A binder for the ribosome-associated protein of Desulfovibrionales faces a problem of mixed chemistry: it must cover a patch of aliphatic side chains on the target's helices while accommodating the arginines and other polar groups around it. Burying the first kind of surface is generally rewarding, whereas burying the second without a partner is costly.

The target sequence is: MTEFMHGAGEDLRPSKSQRKRDMLALQELGRRLLELSPERIARMDLPDDLAEAVAFYHTLKDKEARRRQVQFIGVVMRGLDPEPIRQALDALDQIRFQHTDDFHQLEEWRDALVAGDQAALEEVTRRFDLDARQVERMAARAAAERAAGKPSREGRALFRLLRQALEKEKGGA

The starting design, a helical minibinder of 82 residues, is: MKELIEKLKKAVKDYIEKGDESAGKAFEEAIEESAKYPKYGWLIAIFAEVILEAHNLGASPEEFRKLEELLEKLEEYIEEKS

Modelled complex:
């Protein structure tokens, strides 16, 4: 697909608003790039203009100066082809998002099981082919810990069991 | 440069198939080795850093398969530009 989709029409050229959005997207891409591993990015063999901008970023201590330098890195990236970088960072963000959602789901299952929720028990044991008696015993011990004000050993063990089951389903499926 | 991308793809594939936890070391080595390639090494380093971070986050084999596909696209991109 050609990047030039222009023809005769009112939205075939970038508007001033679209040019501003494109610039803001490049600035955000620069920020995302620096978040990977600032020391490792600084040691890569970056194109000269980008290497200078990243090196200067790492000499700055002031937060506002750093913010402006991130914006400048975005401008430098406009002179490069940012699409491969964007695709790499988008893939990472999807992974980060998925693992955040997984932890939230695992916490909800663990808490429901500890509370004696039979629907949750049926759901996780059926989905992950787990021994319902084992899960019930773990949940009961976790509930006893909570009632006694003890450390959550059994609750963490239950969480780990569910996490391992979910990971196996995703890797094995 | 193809050798480096293939080494990275092999490390990803070995992790998917064998669960070889030493794959993290291979990802780090790819980042360091990328400096040998002046034109596109930095892109390879970025992709390797993404893969290393995904490994540290506990990404699943299925997520790593998507990263492997992305490496193939990077290889194609570099071939078209060379």
């Amino acid at each position: 697909m050609t990047e030039f989709m222009h023809g005769a029409g009112e939205d075939l050229r970038p508007s001033k608003s679209q040019r501003k959005r494109d610039m803001l997207a490049l600035q955000e891409l620069g920020r995302r790039l620096l978040e990977l591993s600032p020391e490792r990015i600084a040691r890569m063999d970056l194109p000269d203009d980008l290497a200078e901008a990243v090196a200067f970023y790492h000499t700055l201590k002031d937060k506002e100066a750093r913010r402006r330098q991130v914006q400048f890195i975005g401008v430098v990236m406009r002179g490069l082809d940012p699409e491969p970088i964007r695709q790499a960072l988008d893939a990472l963000d999807q992974i980060r998002f998925q693992h955040t959602d997984d932890f939230h789901q695992l916490e909800e299952w663990r808490d429901a099981l500890v509370a004696g929720d039979q629907a949750a028990l049926e759901e996780v044991t059926r989905r992950f082919d787990l021994d319902a008696r084992q899960v019930e015993r773990m949940a009961a011990r976790a509930a006893a810990e909570r009632a006694a004000g003890k450390p959550s050993r059994e609750g963490r063990a239950l969480f780990r069991l569910l996490r391992q089951a979910l990971e196996k389903e995703k890797g094995g499926a | 440069m193809k050798e480096l991308i293939e080494k990275l793809k092999k490390a990803v594939k070995d992790y998917i198939e064998k669960g070889d936890e030493s794959a993290g070391k291979a990802f780090e080595e790819a980042i360091e080795e990328s400096a040998k390639y002046p034109k596109y090494g930095w892109l390879i380093a970025i992709f390797a850093e993404v893969i290393l971070e995904a490994h540290n986050l506990g990404a699943s084999p299925e997520e790593f398969r998507k990263l492997e596909e992305l490496l193939e696209k990077l290889e194609e991109y570099i071939e078209e530009k060379s």

Its third helix lays Trp42, Ile46, Phe47 and Val50 against the nonpolar patch, with Glu49 and Glu53 pairing with target Arg40 and Arg96. Its fourth helix runs along the target from Asp81 to His99. All structures and changes in binding described here are computed predictions, not experimental observations. Each candidate mutates the baseline, meaning the best binder so far, and is judged against it.

The first candidate carries L57H, and the modelled interaction gets stronger. In the binder's third helix, Leu57 simply rests against target Arg96. Histidine keeps that contact, adds a hydrogen bond to the arginine and reaches target Phe103, so a ring that is both flat and polar appears to suit this edge. Elsewhere, binder Glu28 gains a salt bridge to target Arg156. L57H enters the baseline.

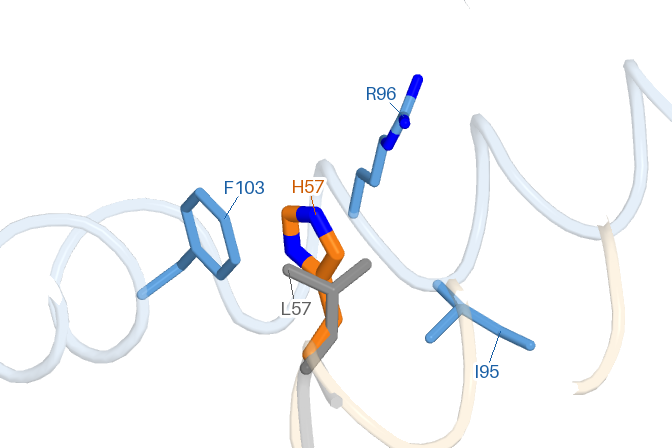
L57H beside target Ile95, Arg96 and Phe103, with the old side chain gray, the new one orange and target residues blue. Each close-up shows one of several predicted models, with close polar atoms joined by dashes; a bond that most other predictions lack is treated as absent in the text.

A35V/G58E is predicted to destabilize the complex. Val35, in the binder's second helix, sits more firmly against target Asp45, and the loop residue Glu58 forms a salt bridge and a backbone hydrogen bond with target Arg163. However, binder Glu28 and Ala59 lose target Arg156 and Ile95, respectively. Giving up a flexible glycine may strain the loop, although this pair does not isolate either mutation. Neither is kept.

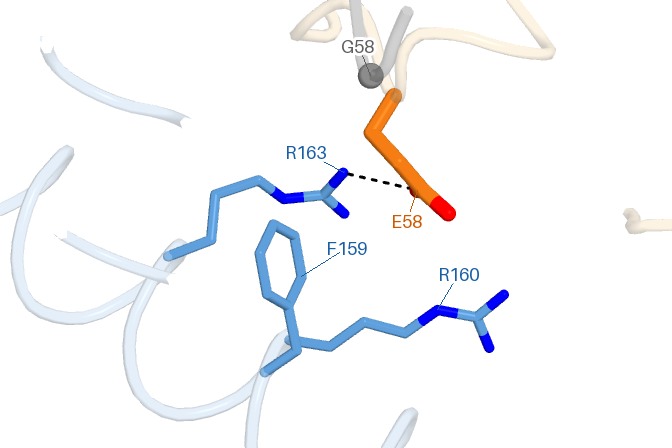
G58E with target Phe159, Arg160 and Arg163.

F47Y, in the third helix, is computed to be unfavorable. The ring still lies on target Pro84 and Ala88, and its new hydroxyl donates a hydrogen bond to the Pro84 backbone. These contacts do not account for the decline, and the baseline retains phenylalanine.

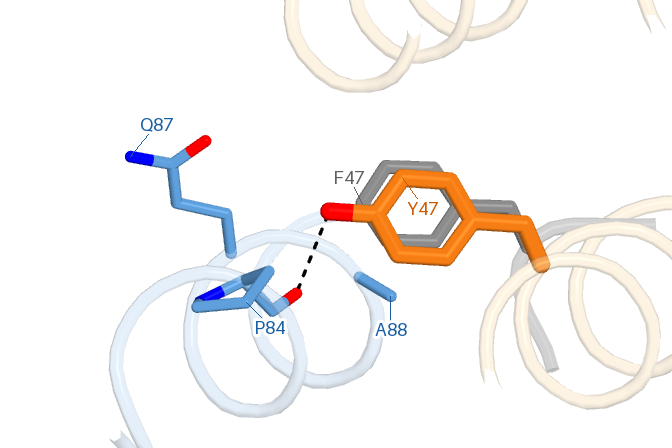
F47Y with target Pro84, Gln87 and Ala88.

With A35V alone, predicted binding is essentially unchanged. Valine, like alanine, only grazes target Asp45, so its extra methyl groups find little to cover. The mutation is not adopted, but its neutrality suggests that the earlier pair suffered from G58E or from the combination.

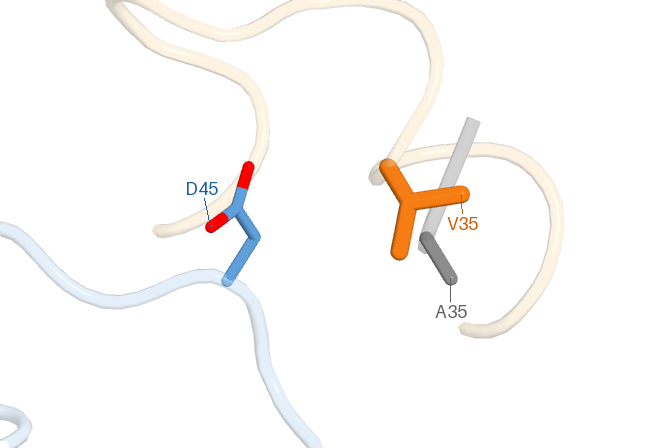
A35V beside target Asp45.

The candidate bearing L70I is less likely to bind, by the model. Either isomer at this fourth-helix position touches target Gln87, but binder Leu43 and Phe47 now lose contact with target Pro84. Isoleucine branches closer to the backbone, which may alter how the helices settle together. Leu70 stays.

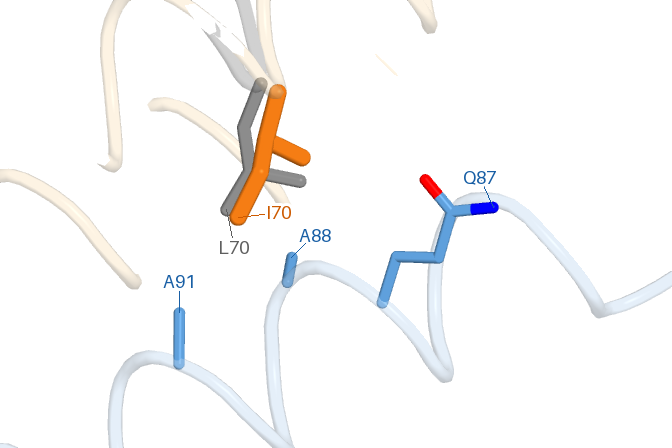
L70I with target Gln87, Ala88 and Ala91.

Under E21V/V50L, the modelled interaction gets much weaker. In the baseline, binder Glu21 lies against target Arg160, and Val50 nestles among target Leu36, Ala88 and Leu92. The candidate cannot be placed reliably on the target, so its contacts are unknown. Leucine may overfill the space that valine occupies, but the loss of the second-helix glutamate could also matter. Both mutations are discarded.

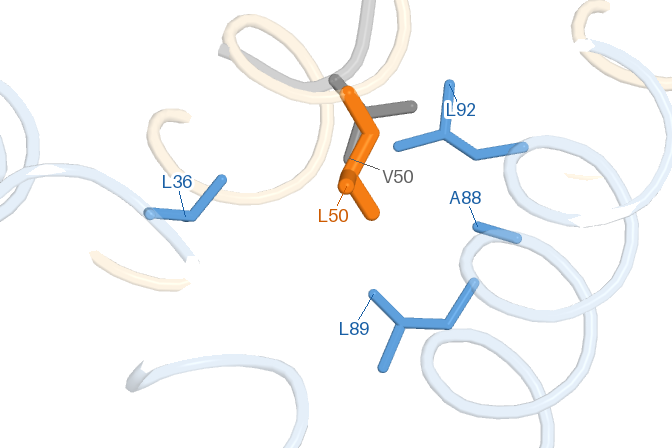
V50L with target Leu36, Ala88, Leu89 and Leu92.

K81Y, near the binder's C terminus, is computed to be strongly unfavorable. Neither lysine nor tyrosine makes a lasting contact with the target. Binder Ile46 does lose target Met44, but the contacts leave so large an effect unexplained. The baseline is unchanged.

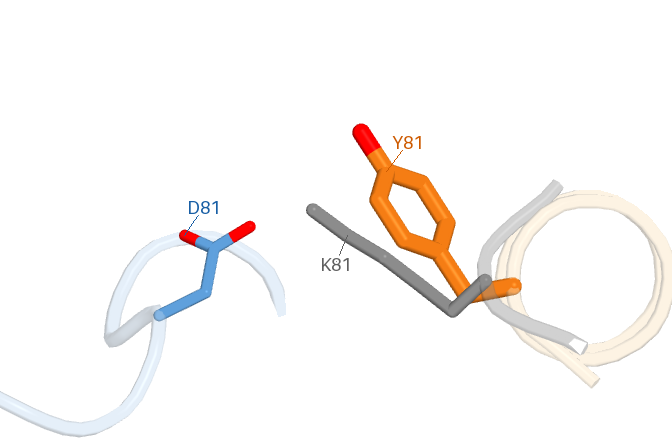
Binder mutation K81Y with target Asp81.

The combination E21P/L43P/N56Q/E63R is predicted to destabilize the complex severely. Beforehand, binder Glu21, Leu43 and Asn56 touch target Arg160, Pro84 and Phe159, respectively, and Glu63 hydrogen-bonds to target His99; afterwards, no dependable arrangement emerges. Proline lacks the amide hydrogen that a helix relies on, so placing it in the second and third helices is a plausible cause, though the blame cannot be apportioned. None of these mutations is retained.

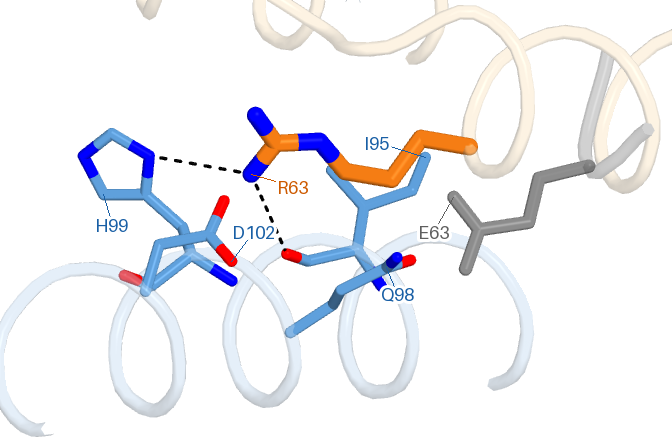
E63R with target Ile95, Gln98, His99 and Asp102.

S22F/H55W/N56Q/Y77M makes the modelled interaction weaker. Binder His55 touches target Arg160 and hydrogen-bonds to Arg163, whereas tryptophan finds no stable partner. Gln56 only brushes target Phe103 and Phe159, and Phe22, like the serine before it, holds no contact. Met77 still meets target Asp81 but gives up tyrosine's hydrogen bond there, along with its contact with Pro84. The lost polar interactions may together explain the result, and the set is dropped.

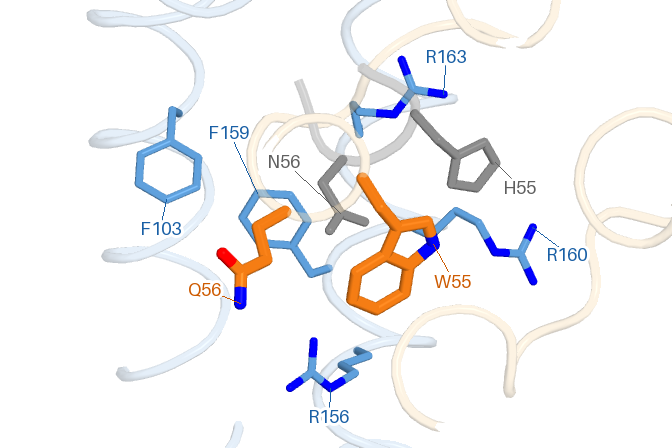
N56Q and H55W with target Phe103, Arg156, Phe159, Arg160 and Arg163.

E49Q is computed to be about neutral. In the third helix, glutamine remains against target Leu36 and Ser37 and replaces the salt bridge to Arg40 with a hydrogen bond. An uncharged acceptor thus seems an adequate partner for this arginine, but it offers no advantage and Glu49 remains.

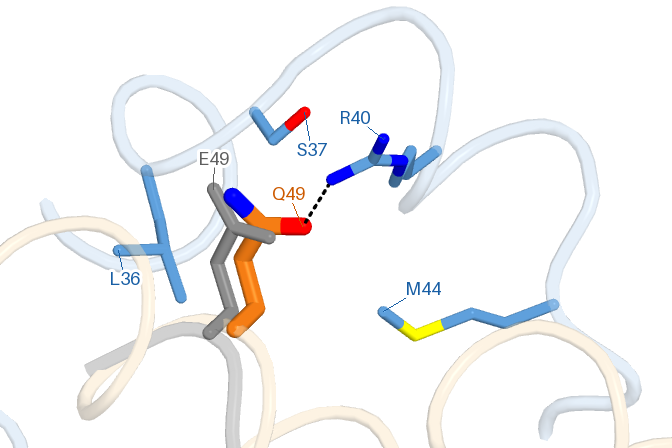
E49Q with target Leu36, Ser37, Arg40 and Met44.

With E63I, the binder is far less likely to bind, by the model. This fourth-helix residue keeps its contact with target Ile95 but can no longer hydrogen-bond to His99. The whole binder also shifts: its Ile31 moves from target Arg40 to Arg43, and its Ile46 leaves target Leu33. A side chain branched near the backbone may fit poorly here, so the missing hydrogen bond need not be the cause. The mutation is rejected.

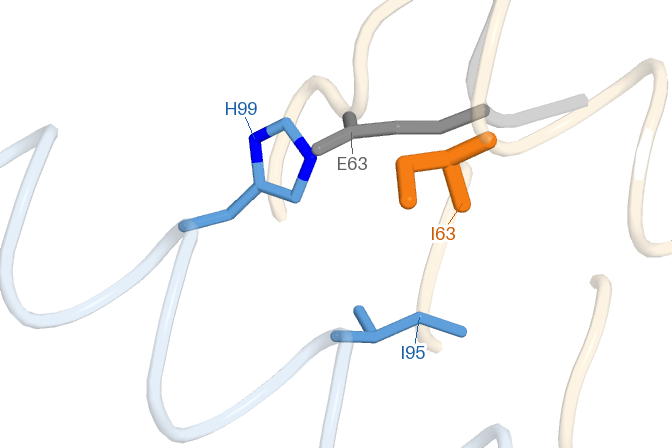
E63I with target Ile95 and His99.

H55V/L67F leaves the predicted stability of the complex much as it was. Binder Phe67 extends the fourth helix's coverage from target Ile95 to Ala91 as well, while Val55 preserves only the backbone hydrogen bond to target Arg163. Binder Glu53 also loses its salt bridge with target Arg96. Gains and losses may cancel, and the baseline stands.

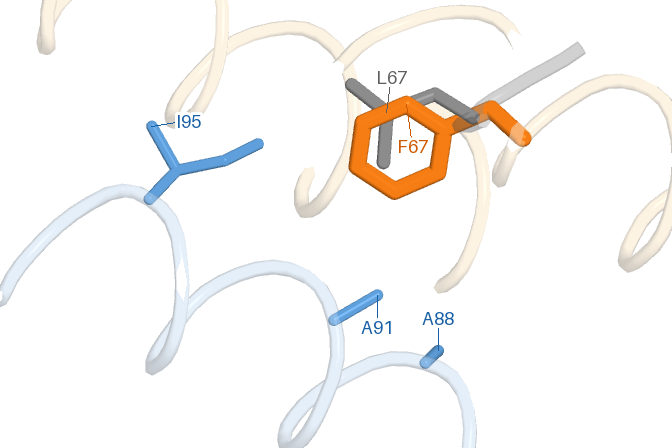
L67F with target Ala88, Ala91 and Ile95.

A35V/I46L/F47Y/H57L is predicted to stabilize the complex. Binder Leu46 exchanges target Leu33 for Ala88 while holding Met44 and Ile85, and Tyr47 hydrogen-bonds to the backbone of target Pro84. The restored Leu57 gives up histidine's hydrogen bond to target Arg96 but gains one, through the backbone, with His99. Val35 remains peripheral. The binder moves as well, bringing its Glu28, Ile31 and Glu49 onto target Arg43.

Taken singly, A35V is neutral in the model, F47Y is unfavorable and leucine is inferior to histidine at position 57. The gain may therefore come from I46L, which is never tested alone, or from the way the mutations fit together in the shifted arrangement. All four pass into the baseline.

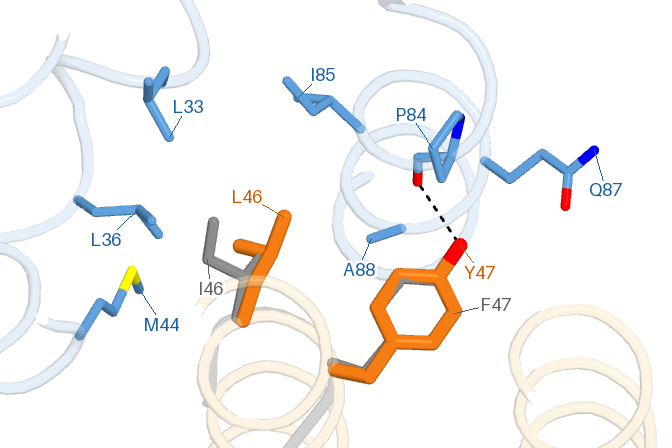
I46L and F47Y with target Leu33, Leu36, Met44, Pro84, Ile85, Gln87 and Ala88.

On this baseline, E63M makes no appreciable difference to the modelled interaction. Methionine forfeits the hydrogen bond to target His99 and lies instead along Gln94, Ile95 and Gln98. Its flexible, unbranched chain may compensate through packing in a way that isoleucine cannot, although the two are tested on different baselines. Glu63 is kept.

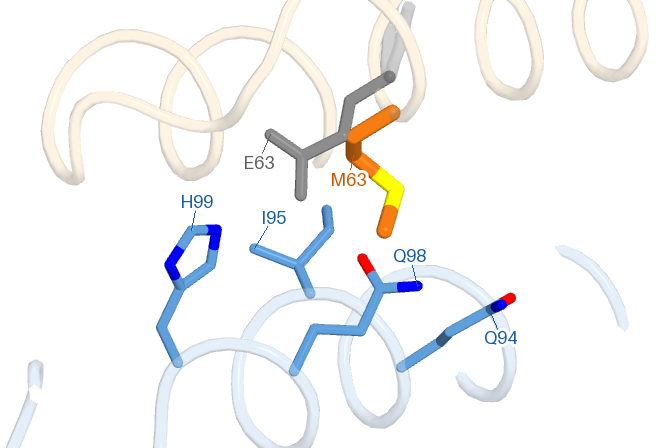
E63M with target Gln94, Ile95, Gln98 and His99.

E49D/G58E is computed to be favorable. The shorter binder Asp49 maintains the salt bridge to target Arg40 and the contact with Met44 but releases Arg43, while binder Glu53 gains packing against target Arg96. Glu58, like the glycine it replaces, merely skims target His99, unlike its pairing with Arg163 in the earlier candidate. A better seating of the acidic groups is one possible reason, but neither mutation can be credited separately. Both are adopted.

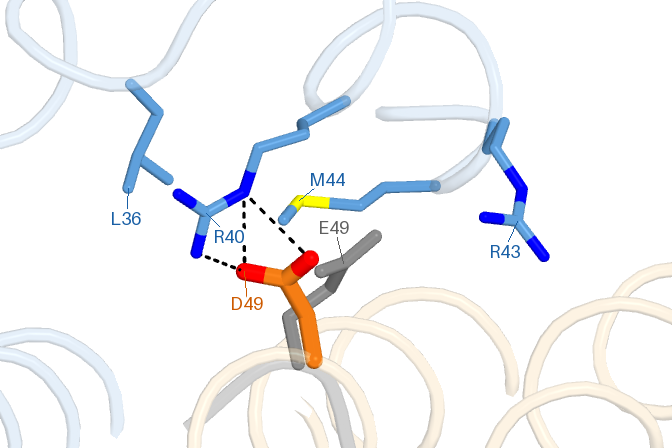
E49D with target Leu36, Arg40, Arg43 and Met44.

This candidate is the best design overall, and its sequence is: MKELIEKLKKAVKDYIEKGDESAGKAFEEAIEESVKYPKYGWLIALYADVILEAHNLEASPEEFRKLEELLEKLEEYIEEKS

It differs from the start by A35V/I46L/F47Y/E49D/G58E, position 57 having returned to leucine. Its modelled interaction is much stronger than that of the starting design, and the interface is predicted with confidence.

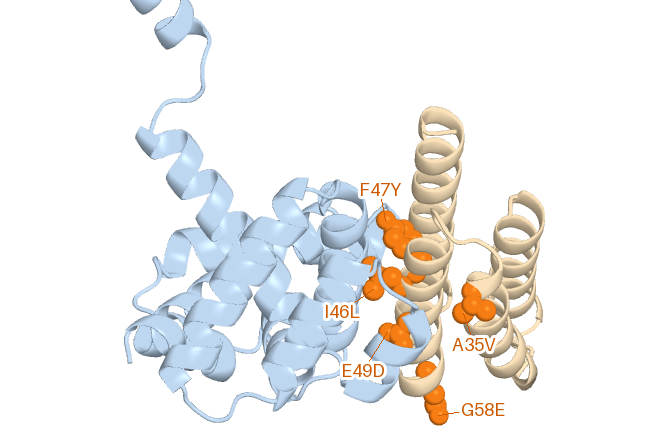
The final complex, with the target pale blue, the binder pale orange and side chains that differ from the start as orange spheres.

For this target, the predictions favor a binder whose third helix presents a closely fitted nonpolar face. Binder Trp42 covers target Leu46, Pro47 and Ile85; binder Ala45 and Leu46 meet target Met44; and the compact Val50 sits among target Ala88, Ala91 and Leu92. Binder Leu43 and an aromatic residue at 47 cover target Pro84, with tyrosine favored only in the company of other mutations. Around this core, the model prefers partners for the target's arginines, supplied by binder Asp49 for Arg40 and Glu53 for both Arg40 and Arg96. The fourth helix completes the interface, with its Leu67 and Leu70 on target Ile95 and Gln87, its Tyr77 hydrogen-bonded to target Asp81, and a flexible glutamate or methionine at 63.

The predictions disfavor isoleucine at binder positions 63 and 70 and tyrosine at 81. Less certainly, because they are tested only in combinations, they also argue against prolines within the helices and extra bulk at 50. An added hydrogen bond or salt bridge does not by itself improve predicted binding, and appears to help only when the surrounding helices remain well seated on the target.